# Swaps in a minibinder against IraM

The target was the anti-adapter protein IraM from Phytobacter massiliensis. The starting design was a 90-residue helical minibinder that had no well-defined position on the target, so none of its contacts could be assigned. Every structure and effect reported here rested on a model's prediction of the interface, not on measurement.

Target sequence: MQLEVLQNLVCPQTKCGFALAISANNFKLIFCYEGPYFLQPGDTLCTAQFGLVVNGKISSLAIIHIFPHSIAFWSLLRDKLACPGNREPFSGECALFHMCQLEICPWIGKSK

Starting binder sequence: GESAEEIFRRMLRFVKRNPGIKDPIELFLRFVQEEMPEAQDDPEVALKLYSVSLGYLEYRASGGDEKRAKKMVKEGLKVHERFMNLLRNQ

Computed backbone of the complex, before any changes:
Amino acid sequence: MQLEVLQNLVCPQTKCGFALAISANNFKLIFCYEGPYFLQPGDTLCTAQFGLVVNGKISSLAIIHIFPHSIAFWSLLRDKLACPGNREPFSGECALFHMCQLEICPWIGKSK
Amino acid sequence: GESAEEIFRRMLRFVKRNPGIKDPIELFLRFVQEEMPEAQDDPEVALKLYSVSLGYLEYRASGGDEKRAKKMVKEGLKVHERFMNLLRNQ
Repeated sequence: MQLEVLQNLVCPQTKCGFALAISANNFKLIFCYEGPYFLQPGDTLCTAQFGLVVNGKISSLAIIHIFPHSIAFWSLLRDKLACPGNREPFSGECALFHMCQLEICPWIGKSK
Repeated sequence: GESAEEIFRRMLRFVKRNPGIKDPIELFLRFVQEEMPEAQDDPEVALKLYSVSLGYLEYRASGGDEKRAKKMVKEGLKVHERFMNLLRNQ
């Protein structure tokens, strides 16, 4: 099955991502996933029995949880996850960069 | 309303009616679209479906063990609550 990523949220403490994705039939799901990188808006996902194919390539991302879309739940995630990039357009500086547990910031692409 | 265990039994029947679909995420999506469309607008139903999804993943991983899967459905609300508590403590 193929999905398109609409939004992604980052949880720095668990190193998980939350992707809001939409099917061709306009049905929305929220995936909690982990792995070496974060999904981006516009990425295409092909789901398979054992994982995700991202933009036509096999990925090392693992699906941890699946939620049906809920506006209330998505808003709660955006509000409660600690990453400032989740809540605003991010212009290049994060005051939490030095304390962040992520090795590479998904919003600016910097490694520590 | 319908309990998470009742929804899980409906999910298992849906799986049996759709033996050609191997991807558990596709099965879950199709089940929600065809059987539970109100989940998009009802957070209580959405939470039950979270538990159902955990139960179904356990069912697949265990080679069809319904007892383990039903236990995971019952535990899934506790798993969700623990996850939400982690988010609140950030």

All swaps were in the binder. Each design was built from, and compared with, the best one up to that point, called the working design.

## 1. Positions 22, 32 and 40

The swaps were K to R at position 22 in a loop, V to A at position 32 in helix 2, and Q to R at position 40 in helix 3. Predicted affinity decreased. The binder remained unplaced, so no contacts explained the drop.

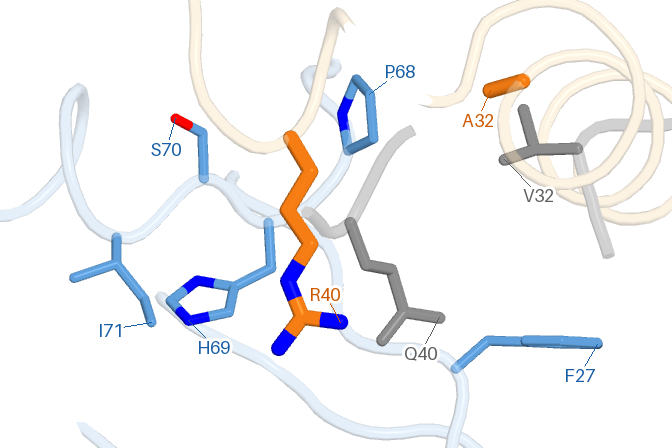
Positions 40 (Q to R) and 32 (V to A), old side chains gray and new ones orange, with target F27, P68, H69, S70 and I71 in blue. Each close-up shows one of several predicted models, with close polar atoms joined by dashes; the text counts only contacts that most of the models share.

## 2. Positions 23 and 60

D to Q at position 23, in the loop, was paired with R to H at position 60 in helix 4. The design was predicted to bind worse, with no reliable interface to show why.

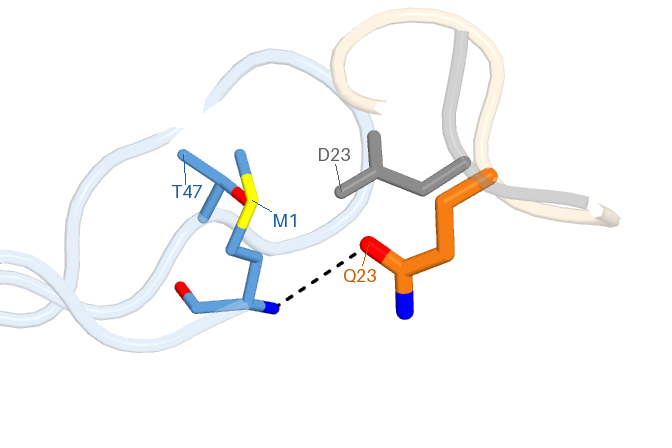
D to Q at position 23 with target M1 and T47, the old binder overlaid on the new pose.

## 3. Positions 24 and 53

Helix 2 took P to L at position 24, and helix 4 took S to D at position 53. Predicted binding was reduced, and placement stayed uncertain. Aspartate tends to destabilize the middle of a helix, which may have contributed.

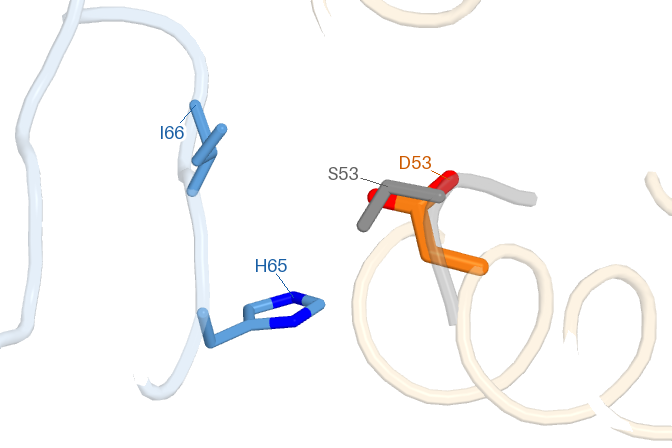
S to D at position 53 with target H65 and I66.

## 4. Positions 25, 26 and 33

All the swaps lay in helix 2: I to E at position 25, E to G at position 26, and Q to V at position 33. Together they were expected to hurt. No clear interface emerged, and the flexible glycine may have weakened the helix.

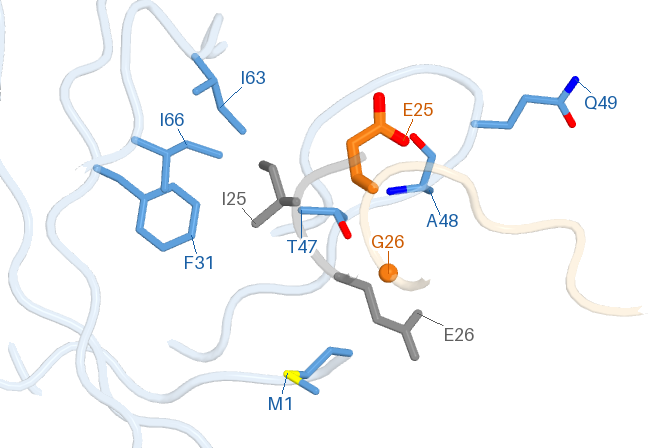
Positions 25 (I to E) and 26 (E to G) with target M1, F31, T47 and I66.

## 5. Positions 23, 32 and 40

D to G at position 23, V to R at position 32, and Q to R at position 40 made the binder more positive. Predicted affinity fell, for reasons the uncertain pose could not reveal.

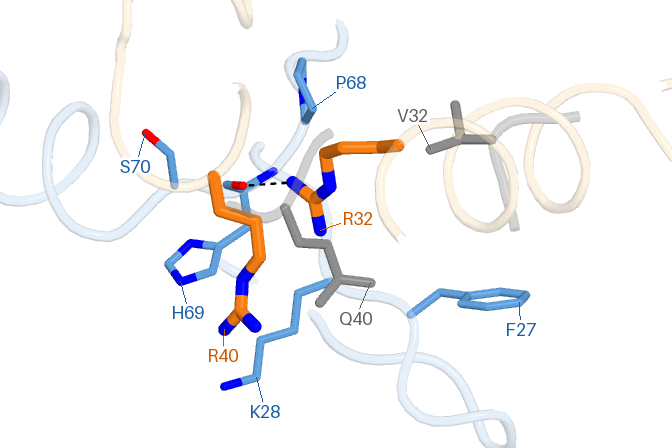
Positions 40 (Q to R) and 32 (V to R) with target F27, K28, P68 and H69.

## 6. Positions 39, 57 and 60

A to K at position 39 in helix 3 accompanied L to E at position 57 and R to D at position 60 in helix 4. This design was predicted to bind worse, and its contacts were unresolved.

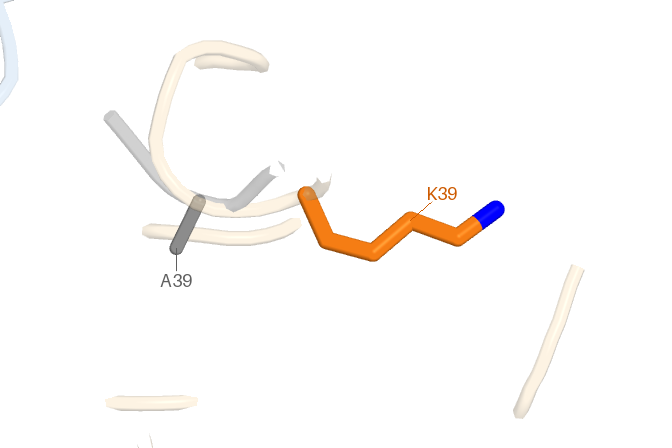
A to K at position 39, the old binder overlaid on the new pose, with no target residue near enough to draw.

## 7. Positions 25 and 50

The swaps were I to L at position 25 in helix 2 and Y to A at position 50 in helix 4. Neither old residue had identifiable partners. Predicted binding was essentially unchanged, and the swaps were not kept.

This binder did, however, take a defined pose. Its L25 lay against target L29, T47 and I66, and its A50 against target H65 and F67. Removing the bulky tyrosine may have let helix 4 settle, although neither swap was tested alone.

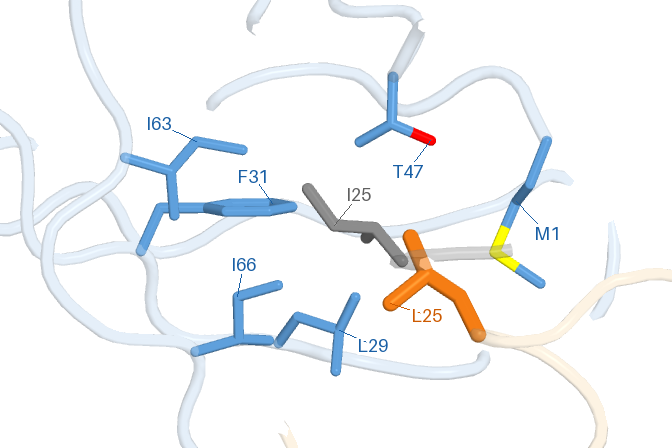
I to L at position 25 with target L29, F31, T47 and I66.

## 8. Positions 29 and 90

L to A at position 29 in helix 2 and Q to N at position 90, the C terminus, shortened both side chains. Predicted affinity stayed about level, and the binder found no definite site.

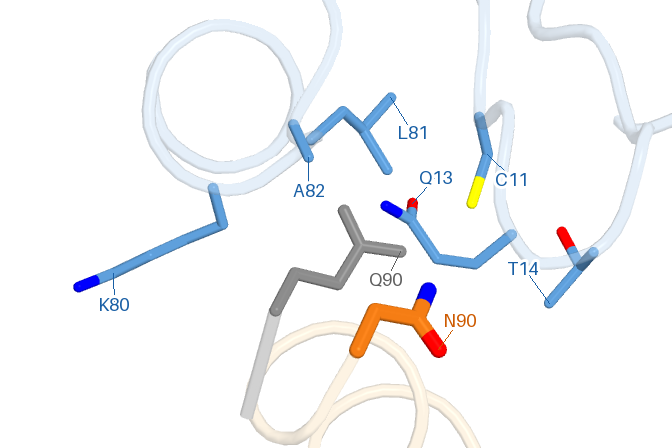
Q to N at position 90 with target Q13, K80, L81 and A82.

## 9. Positions 50, 83 and 86

Y to D at position 50 came with two helix 5 swaps, F to Y at position 83 and L to E at position 86. The design was predicted to bind about as well as the working design. Unlike in design 7, losing the tyrosine brought no defined pose.

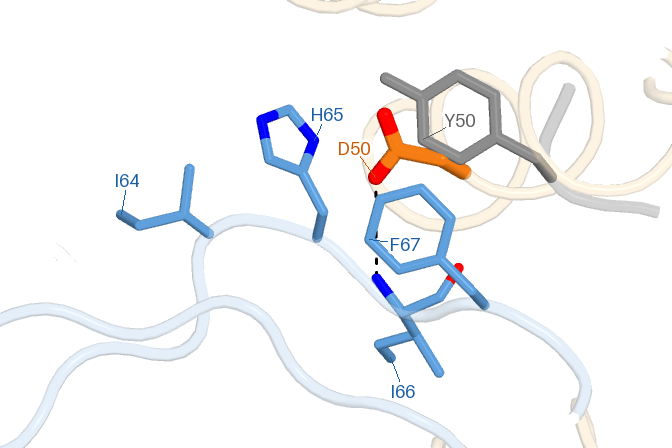
Y to D at position 50 with target I64, H65, I66 and F67.

## 10. Positions 23 and 49

D to E at position 23 lengthened an acidic loop residue, while L to K at position 49 added a charge to helix 4. Predicted binding was reduced. No dependable contacts were available to explain it.

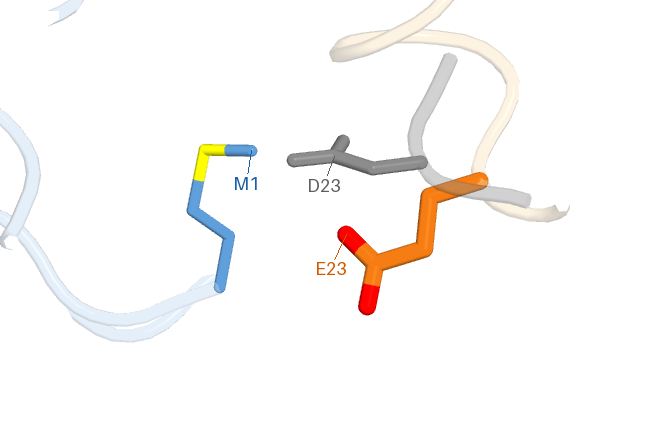
D to E at position 23 with target M1, the old binder overlaid on the new pose.

## 11. Positions 28, 39 and 87

F to S at position 28, A to Q at position 39, and L to E at position 87 altered helices 2, 3 and 5. The set was expected to hurt. The pose stayed unsettled, but losing large hydrophobic side chains could have cost packing in the fold or at the interface.

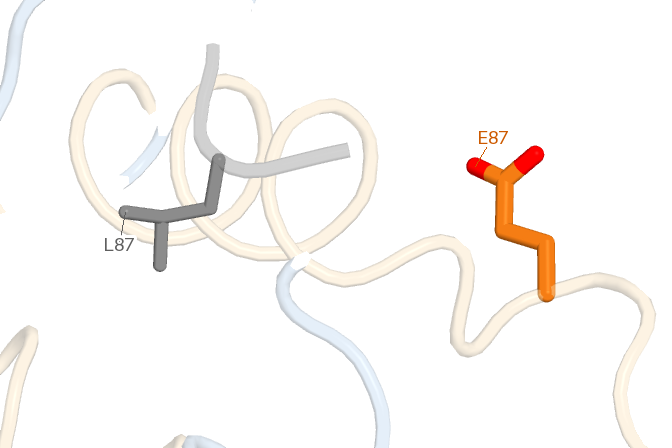
L to E at position 87, the old binder overlaid on the new pose, with no target residue near enough to draw.

## 12. Positions 22 and 39

K to Q at position 22 removed a loop charge, and A to W at position 39 added a large aromatic group to helix 3. Predicted affinity decreased, again without an interpretable interface.

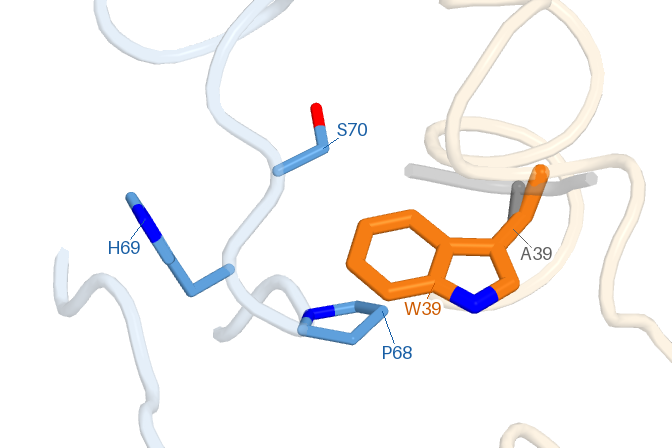
A to W at position 39 with target P68, H69 and S70, the old binder overlaid on the new pose.

## 13. Positions 24, 25 and 60

P to W at position 24 and I to L at position 25, early in helix 2, joined R to T at position 60. Predicted binding was about the same, so the starting sequence remained the working design. Placement was uncertain, suggesting that binder L25 did not guarantee the defined pose of design 7.

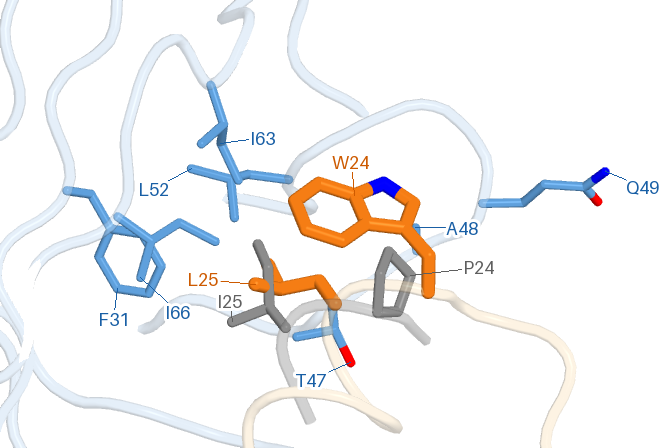
Positions 25 (I to L) and 24 (P to W) with target F31, T47, Q49 and I66.

## 14. Positions 43, 50 and 54

Helix 4 received P to Q at position 43, Y to M at position 50, and L to R at position 54. The old residues had no assignable contacts. Predicted binding improved, and this became the working design.

The binder now had a defined pose. Its M50 rested against target F67 and made a backbone hydrogen bond to target H65, which binder R54 also touched. Binder Q43 only grazed target A72 and L76. Since alanine and methionine at position 50 accompanied defined poses, while tyrosine and aspartate did not, this spot may suit a nonpolar side chain slimmer than tyrosine. The gain itself could not be assigned to one swap.

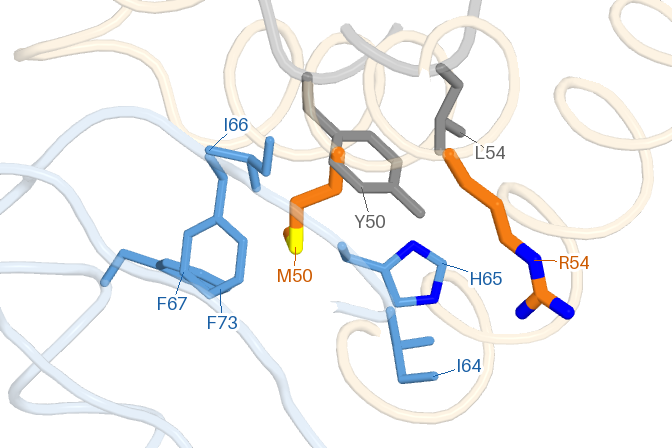
Positions 50 (Y to M) and 54 (L to R) with target H65, I66, F67 and F73.

## 15. Positions 46 and 49

The swaps, both in helix 4, were A to Q at position 46 and L to E at position 49. Binder L49 had sat against target P68, which binder A46 just brushed. The design was predicted to bind worse and was set aside.

The defined pose was lost too. A plausible cause was placing a charge where leucine had covered the nonpolar proline ring. Lysine at position 49 had also accompanied a decline in design 10, though neither charge was tested alone.

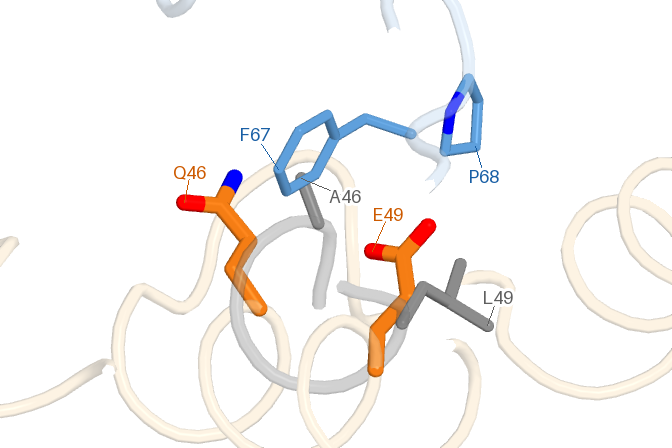
Positions 49 (L to E) and 46 (A to Q) with target F67 and P68.

## 16. Positions 25, 28 and 29

Helix 2 received I to V at position 25, F to Y at position 28, and L to A at position 29. Binder I25 had touched target T47, I63 and I66, binder F28 had met target I66, and binder L29 had met target M1 and L29. Predicted affinity increased greatly, and all three swaps were carried forward.

Binder V25 nestled against target F31, T47 and I66. Binder Y28 contacted target L29 and I66 and hydrogen-bonded to the I66 backbone, which a phenylalanine side chain cannot do. Binder A29 touched target M1 and F27, and the unchanged binder V32 also reached F27.

The smaller side chains may have let the helix fit the target's strands more closely while tyrosine anchored it. Alanine at position 29 had brought no gain in design 8, so any benefit from it probably depended on context.

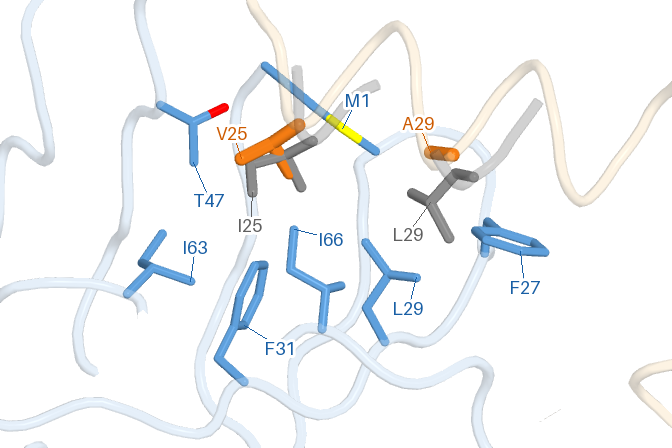
Positions 25 (I to V) and 29 (L to A) with target M1, F27, F31, T47 and I66.

## 17. Positions 46 and 86

A to K at position 46 in helix 4 was paired with L to F at position 86 in helix 5. Binder A46 had lain against target P68, while binder L86 had no consistent partner. The pair was predicted to bind much better and was kept.

Binder K46 stretched along target P68 and H69 and hydrogen-bonded to the H69 backbone, and binder F86 met target Q13. Hydrogen bonds also appeared from binder Q33 to target N25 and from binder Q43 to target S70, while binder A39 lost contact with target P68.

Lysine's long chain and terminal amine probably suited this loop's proline ring and backbone carbonyl. Glutamine here had belonged to a worse design, but alongside binder E49. The shares of K46 and F86 in the gain were not separated.

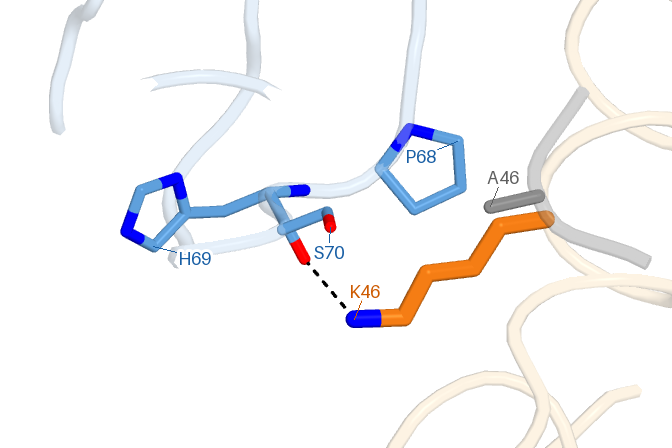
A to K at position 46 with target P68, H69 and S70.

## The final design

Design 17 was the best overall and was predicted to bind far better than the start. It combined the swaps of designs 14, 16 and 17.

Final binder sequence: GESAEEIFRRMLRFVKRNPGIKDPVELYARFVQEEMPEAQDDQEVKLKLMSVSRGYLEYRASGGDEKRAKKMVKEGLKVHERFMNFLRNQ

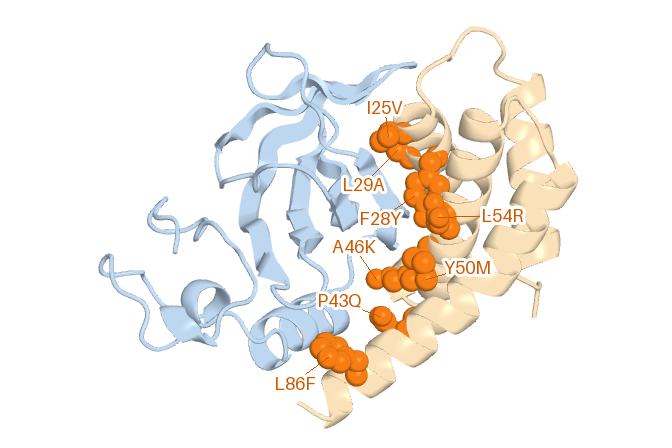
The whole final complex, target pale blue and binder pale orange, with side chains that differ from the start as orange spheres.

## What IraM wants from a binder

The predictions favored a largely nonpolar face over the target's strands, secured by hydrogen bonds. On binder helix 2, that meant compact V25, A29 and V32 against target M1, F27, F31, T47 and I66, with a tyrosine at position 28 bonding to the I66 backbone.

On helix 4, they favored nonpolar L49 and M50 against target P68 and F67, and a small polar S53 bonding to that same I66 backbone. Longer polar residues, binder Q43, K46 and R54, reached target S70, H69 and H65. Helix 5 supplied large hydrophobic side chains: binder F83, M84 and L87 covered target F18, F73, L76 and L77, and binder F86 met target Q13. In the loop, binder D23 hydrogen-bonded to target M1 and T47, and every design that replaced it was predicted to bind worse.

The predictions also disfavored designs with a charge at binder position 25, 32, 49, 53, 57 or 87, or serine at position 28. These warnings were tentative, since every swap came with others and most were tried before the binder had a defined pose.